Scientist: A proline in a helix stands out at this site, with two of the binder's phenylalanines against it. The target is a cytochrome c domain-containing protein from Acidobacteriota, possibly just one domain: MSIPRLALAVLLCGATLAAQPKKEPPPFGGDYPKYWLDVCARCHGVNGNGRDNAGSPLPDNGFDFTDSRKAGRKKDSDWVRITLEGKEKMPAFKGKLTPEQAQKMVTDIIRPFGARH

The binder is a nanobody, numbered sequentially along its chain, and starts as: EVQLVESGGGQVETGGSLRLSCQASGSISSFYLVAWFRQRPGKEREFVATIFIRFDVKTYGSSVKGRFTISRDNAKSTVYLQMNSLKPEDTAVYYCYAYSESGESWGQGTQVTVSS

A model of the two together, with the target as the first chain:
Amino acid sequence: MSIPRLALAVLLCGATLAAQPKKEPPPFGGDYPKYWLDVCARCHGVNGNGRDNAGSPLPDNGFDFTDSRKAGRKKDSDWVRITLEGKEKMPAFKGKLTPEQAQKMVTDIIRPFGARH
Amino acid sequence: EVQLVESGGGQVETGGSLRLSCQASGSISSFYLVAWFRQRPGKEREFVATIFIRFDVKTYGSSVKGRFTISRDNAKSTVYLQMNSLKPEDTAVYYCYAYSESGESWGQGTQVTVSS
């Protein structure tokens, strides 16, 4: 009889944590490539080109980081600011990434998409 | 499900080199990315190197940049981590990670020990 109440509480906690369809990003878990995959790639694509793996544009796709000319016109600080503060359909990551973590995401994951081989 | 098997770990002196291998159970040419992570004693797991397969984009954690190189051999279904100029702080269990249509997969890990 007590098991159903514990199961209900677990379901409510799980539903609250997992079922909220807000645009609020999850907190950073320490793994930059995994955070890219789990969070950023939904709009930016795994390869940073705003496309899914079949090559179709993603909904609310963002800046194409693989375009070296467009990427070259943007400073790392521009991308850090946009990451932390948000822009249009891109959510703000302030409070989920520190400025240092946003900087590392930009330098170690994002910027290389537009670099030549 | 993709299976990953690491090899090439071992003991080496400071300044030495090792080459880790990660062999996948299927063709890696269709993977999204392959990465190396490590867990140093008493530390959280950390990113070491990633290769995004489609465009061959390689990226590195700041502590290993310039010393480590990630590469692949599609014919052998293998990703490598060449580790040069090794330091005692590189002592860790190194894990291969892959992301593909089948989802994510982790290897079992291989120990690297760098002695002073």
């Amino acid at each position: 009889m007590s098991i159903p109440r514990l199961a209900l509480a677990v379901l409510l906690c799980g539903a609250t944590l997992a079922a909220q369809p807000k645009k609020e990003p999850p907190p950073f878990g320490g793994d930059y490539p995994k955070y890219w995959l789990d969070v950023c790639a939904r709009c930016h694509g795994v390869n940073g080109n705003g496309r899914d793996n079949a090559g179709s544009p993603l909904p609310d796709n963002g800046f194409d980081f693989t375009d070296s000319r467009k990427a070259g016109r943007k400073k790392d600080s521009d991308w850090v600011r946009i990451t932390l503060e948000g822009k249009e359909k891109m959510p703000a990551f302030k409070g989920k990434l520190t400025p240092e973590q946003a900087q590392k995401m930009v330098t170690d994951i994002i910027r290389p998409f537009g670099a030549r081989h | 499900e993709v299976q990953l098997v690491e090899s090439g770990g071992g003991q080496v002196e400071t300044g030495g080199s090792l080459r880790l291998s990660c062999q996948a159970s299927g063709s890696i040419s269709s993977f999204y990315l392959v990465a190396w992570f490590r867990q140093r004693p008493g530390k959280e797991r950390e990113f070491v190197a990633t290769i995004f397969i489609r465009f061959d984009v390689k990226t590195y954690g700041s502590s290993v940049k310039g010393r480590f190189t990630i590469s692949r051999d599609n014919a052998k279904s293998t990703v490598y981590l060449q580790m040069n100029s090794l330091k005692p702080e590189d002592t860790a269990v190194y894990y291969c990670y892959a992301y593909s249509e089948s989802g994510e997969s982790w290897g079992q890990g291989t120990q690297v020990t760098v002695s002073s």

Colleague: That proline is the target's P33, met by framework residues F37 and F47. All structures and outcomes here are a model's predictions, plausible but not measured.

Scientist: What is the expected effect of R54T/K58V on binding?

Colleague: It is expected to diminish sharply. In CDR2, R54 only grazes the target's N47, D52 and N53, and K58 its P112. The mutant has no reliable pose. Losing positive charge near D52 might matter, but the mutations aren't separated.

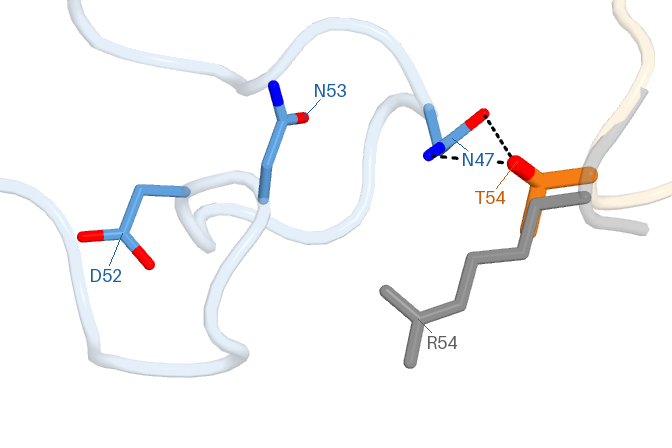
R54T near target N47, D52 and N53, with the old side chain gray, the new orange and the target blue. In every panel, a dashed line is a polar contact in that particular model; some don't hold up in repeat predictions, and the text doesn't count them.

Scientist: Does E101R improve the fit?

Colleague: Yes, predicted binding improves, making this the running best. Neither side chain at this CDR3 position keeps a target contact, and binder Y32 loses its hydrogen bond to target N53. The contacts don't explain the gain.

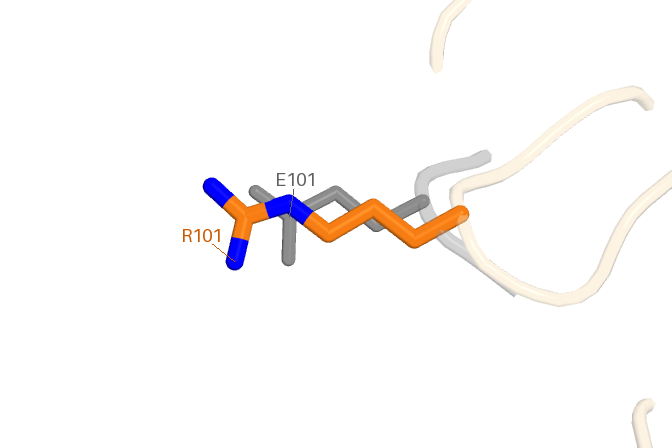
E101R, with no target residue close enough to draw.

Scientist: Rate R54E/F55N.

Colleague: Very harmful, most likely. In the running best, R54 hydrogen-bonds to the target's N53 backbone; glutamate bonds to N47 instead. Asparagine barely reaches N47, which F55 covers. Binder Y32 regains its bond, but F47 loses target I109 and Y97 loses target K34. Either mutation could be responsible.

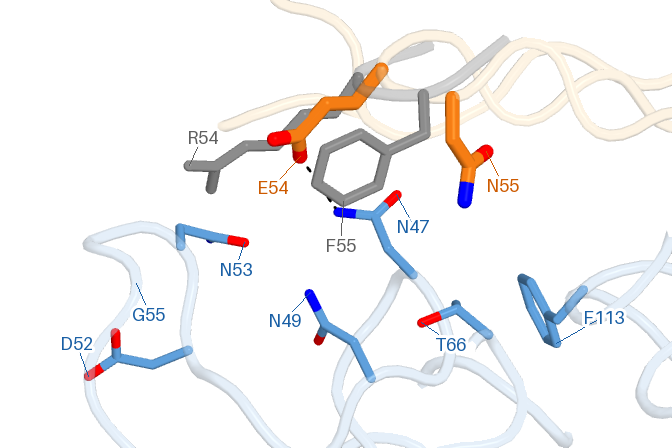
R54E/F55N with target residues including N47, D52, N53 and F113.

Scientist: Say whether Y99N raises binding.

Colleague: It does in the prediction, and joins E101R in the running best. The smaller CDR3 residue still rests on target L37. Binder Y32 now meets V46 and bonds to N53 again, while T50 reaches P33. Shedding the ring may let the binder settle closer.

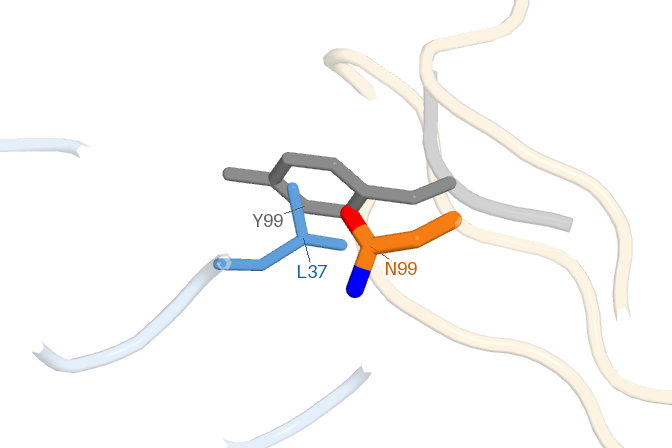
Y99N beside target L37.

Scientist: What's the effect of L33M/T59G?

Colleague: Negative, and strongly so in the model. In CDR1, methionine keeps leucine's contact with target L37 and adds P33. In CDR2, glycine gives up threonine's hydrogen bond to the target's D108 backbone and most of its packing against D108 and P112.

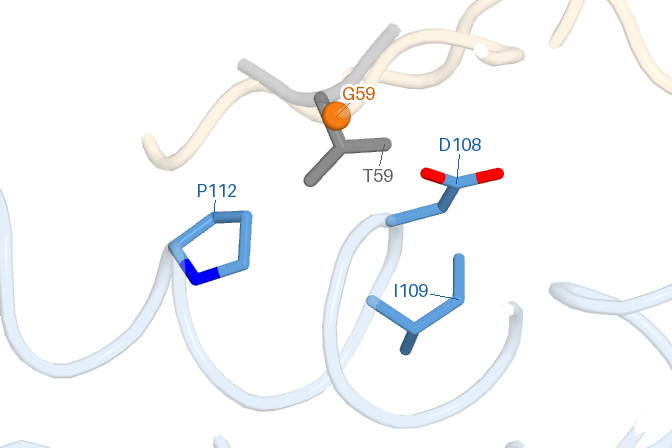
T59G from L33M/T59G, near target D108, I109 and P112.

Scientist: And the expected effect of T59G alone?

Colleague: Binding is expected to fall steeply. The same bond and packing disappear, which is enough for a large loss here without L33M. Methionine's own effect stays unknown.

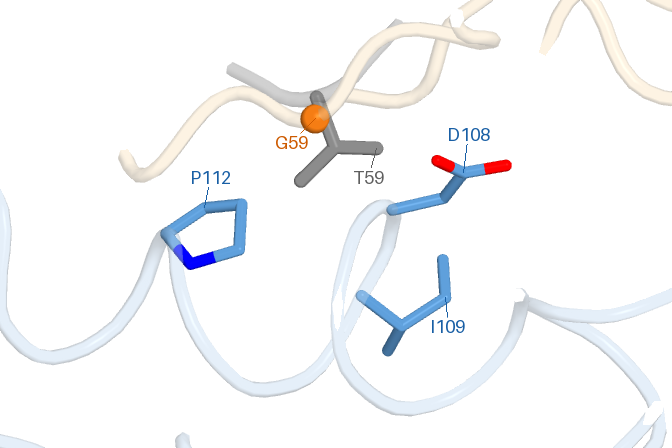
T59G beside target D108, I109 and P112.

Scientist: Does F55R improve complementarity?

Colleague: No, computed binding worsens. Arginine lies against target T66 rather than N47. A flat ring probably covers N47 better than a flexible, charged chain can.

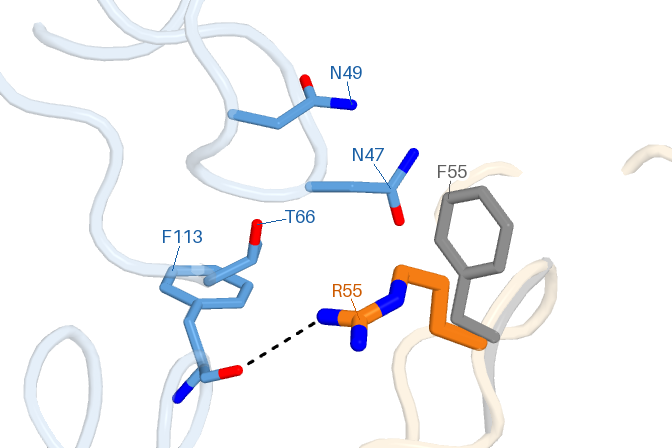
F55R near target N47, N49, T66 and F113.

Scientist: How would you rate V57T?

Colleague: Neutral, most likely, so valine stays. Threonine has nearly the same branched shape and keeps this CDR2 position against the target's P112 and F113. Shape seems to count more than the added hydroxyl.

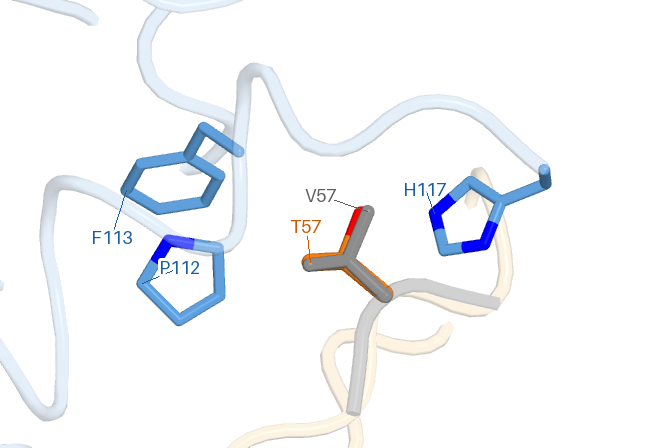
V57T with target P112, F113 and H117.

Scientist: Does Y32H raise binding?

Colleague: It doesn't; predicted binding is about flat, and tyrosine stays. Histidine in CDR1 keeps the contact with target V46 but loses both the packing and the hydrogen bond with N53. That bond looks dispensable.

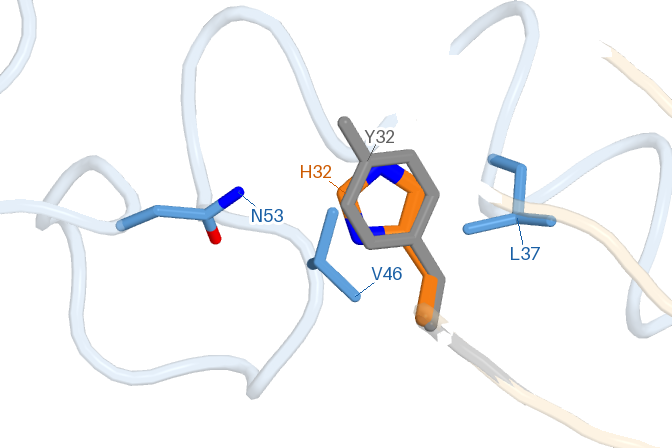
Y32H near target L37, V46 and N53.

Scientist: Y32G/T59V?

Colleague: Negative, by a wide predicted margin, with no dependable pose. Glycine removes the side chain on target V46 and N53, and valine lacks the hydroxyl to bond with D108's backbone. I can't divide the blame.

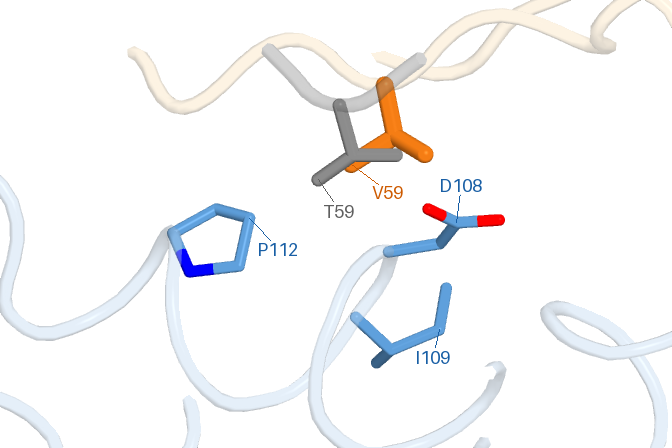
T59V from Y32G/T59V, near target D108, I109 and P112.

Scientist: What should I expect from T50V/F55L?

Colleague: Weaker predicted binding. In CDR2, valine still meets target P33 and leucine still meets N47, so the contacts don't explain it. The lost hydroxyl or the lost ring could matter.

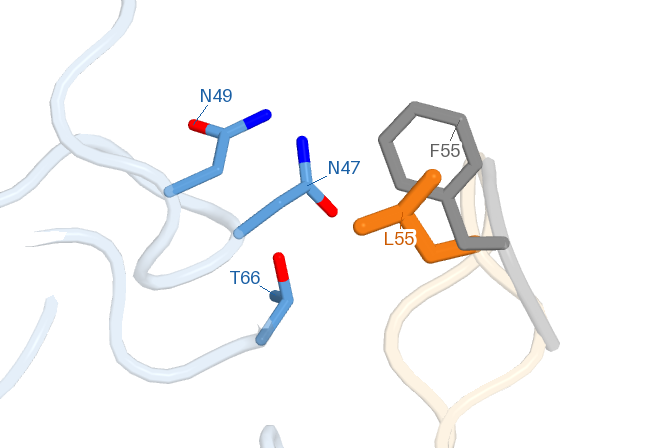
F55L from T50V/F55L, near target N47, N49 and T66.

Scientist: Does F55S/Y97L improve the interface?

Colleague: No, modelled binding is far worse, and the pose becomes uncertain. Serine offers little to replace the ring on target N47. CDR3's Y97 only brushes the target's K34 and L37 in the running best, but its replacement may contribute too.

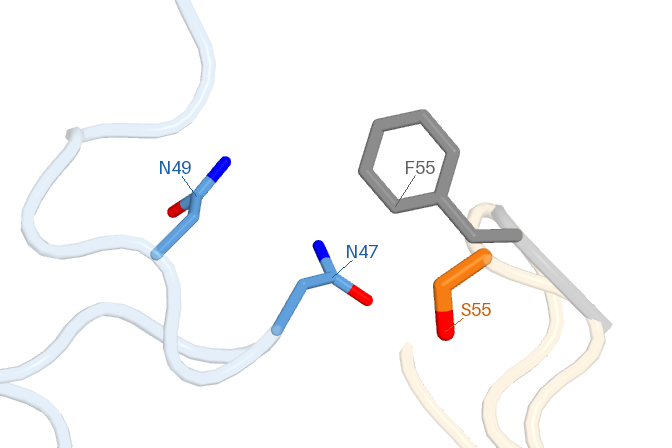
F55S from F55S/Y97L, laid onto the earlier pose near target N47 and N49.

Scientist: Rate Y32N/T59G.

Colleague: Beneficial, most likely, and both enter the running best. Asparagine keeps target V46 and releases N53, glycine again hardly touches D108 or P112, and binder F52 gains target I109. Since T59G alone is predicted to be very harmful, asparagine evidently changes what position 59 can accept. Together they may let CDR2 sit differently. Y32N's effect alone is unknown.

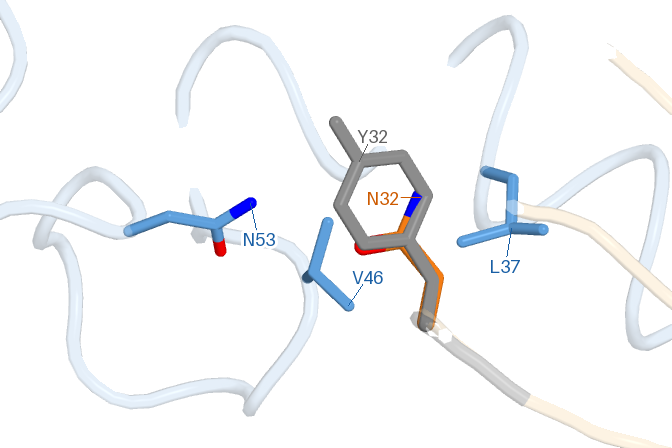
Y32N from Y32N/T59G, near target L37, V46 and N53.

Scientist: Say whether K58G/Y97I raises binding.

Colleague: It doesn't; predicted binding drops sharply and the pose changes. Y97 now lies against target K34, whereas isoleucine ends up just brushing N47. Glycine loses lysine's faint contact with P112. A lost ring or a looser CDR2 might unseat the binder.

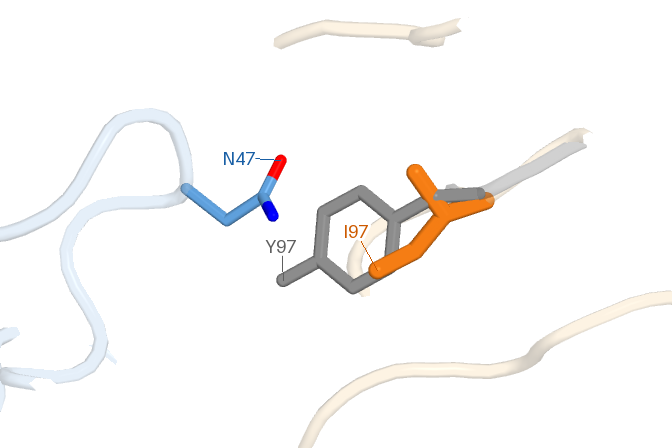
Y97I from K58G/Y97I near target N47, with the old binder laid onto the new pose.

Scientist: A verdict on L33Y?

Colleague: Negative, heavily so in the prediction. Leucine fits against the target's P33 and L37, while tyrosine yields no trustworthy pose. The ring is probably too bulky there.

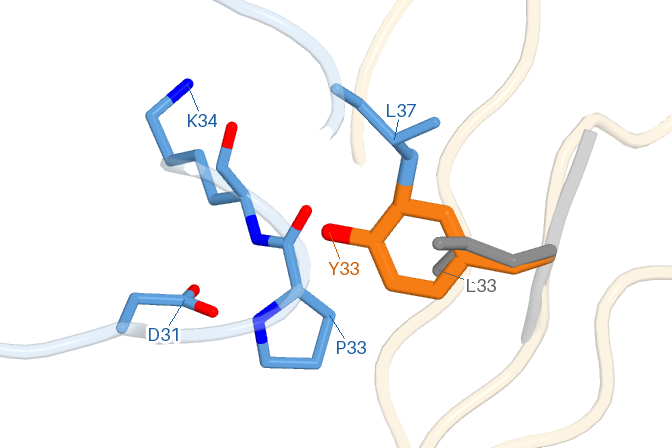
L33Y near target D31, P33, K34 and L37.

Scientist: What is the expected effect of R54S/G59H?

Colleague: Binding is expected to diminish greatly. Histidine contacts the target's D108, I109, P112 and F113 and bonds to I109's backbone. But serine loses arginine's bond to N53, and binder L33, F52 and V57 lose P33, I109 and P112 respectively. Histidine may wedge the surfaces apart, though R54S could also be responsible.

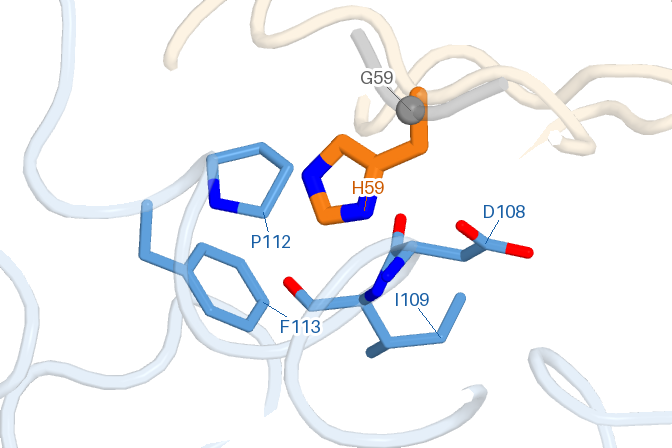
G59H from R54S/G59H, near target D108, I109, P112 and F113.

Scientist: Does N99T improve the fit?

Colleague: No, predicted binding worsens greatly, with no settled pose. Asparagine and the earlier tyrosine both rest on target L37, so smallness isn't enough. Threonine's branching next to the backbone may disturb CDR3.

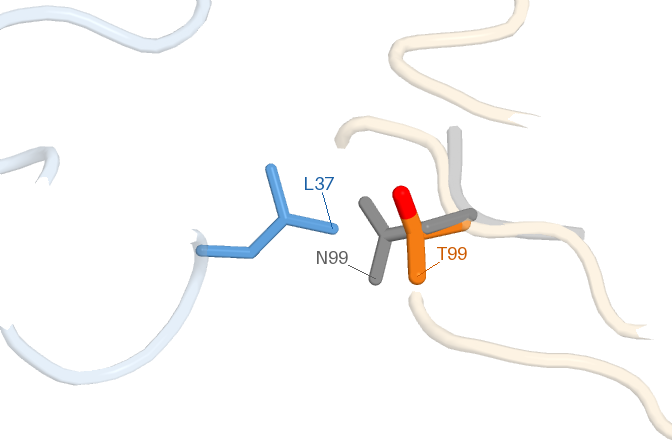
N99T laid onto the earlier pose beside target L37.

Scientist: And your rating of L33N?

Colleague: Very harmful, most likely. The binder adopts another pose, with asparagine bonding to target N47 in place of leucine's packing on P33 and L37. A polar amide presumably suits that nonpolar patch poorly.

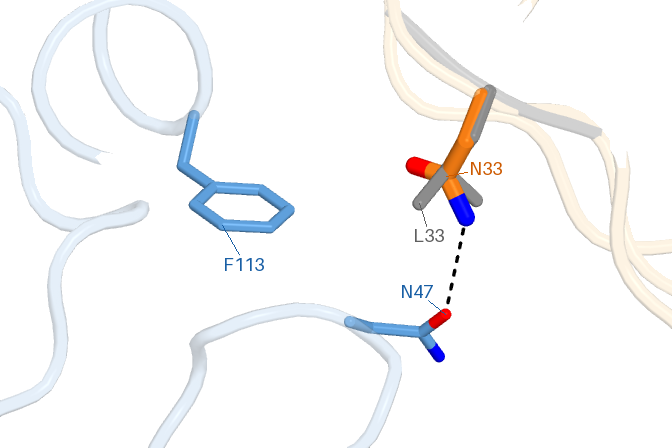
L33N near target N47 and F113, with the old binder laid onto the new pose.

Scientist: Which design comes out best overall?

Colleague: The one carrying Y32N/T59G/Y99N/E101R, predicted to bind far better than the start, with a confidently modelled interface: EVQLVESGGGQVETGGSLRLSCQASGSISSFNLVAWFRQRPGKEREFVATIFIRFDVKGYGSSVKGRFTISRDNAKSTVYLQMNSLKPEDTAVYYCYANSRSGESWGQGTQVTVSS

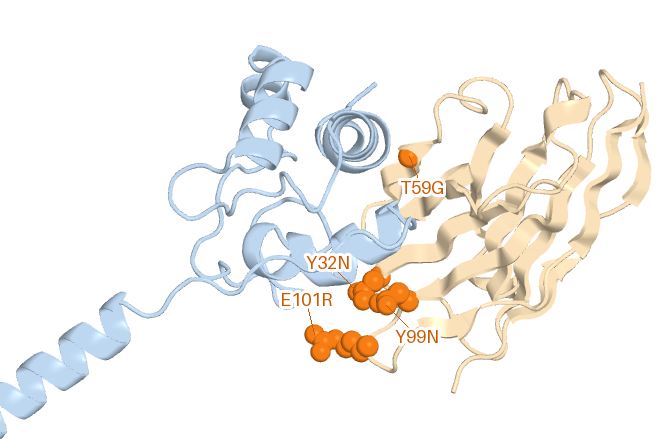
The final complex, target pale blue and binder pale orange, with side chains that differ from the start as orange spheres.

Scientist: So what does this target want?

Colleague: The predictions favor a nonpolar core. Binder L33, A35, F37, F47 and T50 surround target P33, while F52 meets the target's W36, V46, I109 and F113. Binder R45 and E104 form salt bridges with target D31 and K34. Of these binder positions, only 33 and 50 are varied, and 33 appears to need a moderately sized hydrophobic side chain.

Around that core, they favor phenylalanine at 55 over target N47, valine or threonine at 57 against P112 and F113, asparagine at 99 on L37, and arginine at 101. Keeping R54 and Y97 looks prudent, although neither is mutated alone. Glycine at 59 is favored only alongside asparagine at 32. The changes to avoid are tyrosine or asparagine at 33, arginine at 55, threonine at 99, and new contacts that displace the existing core.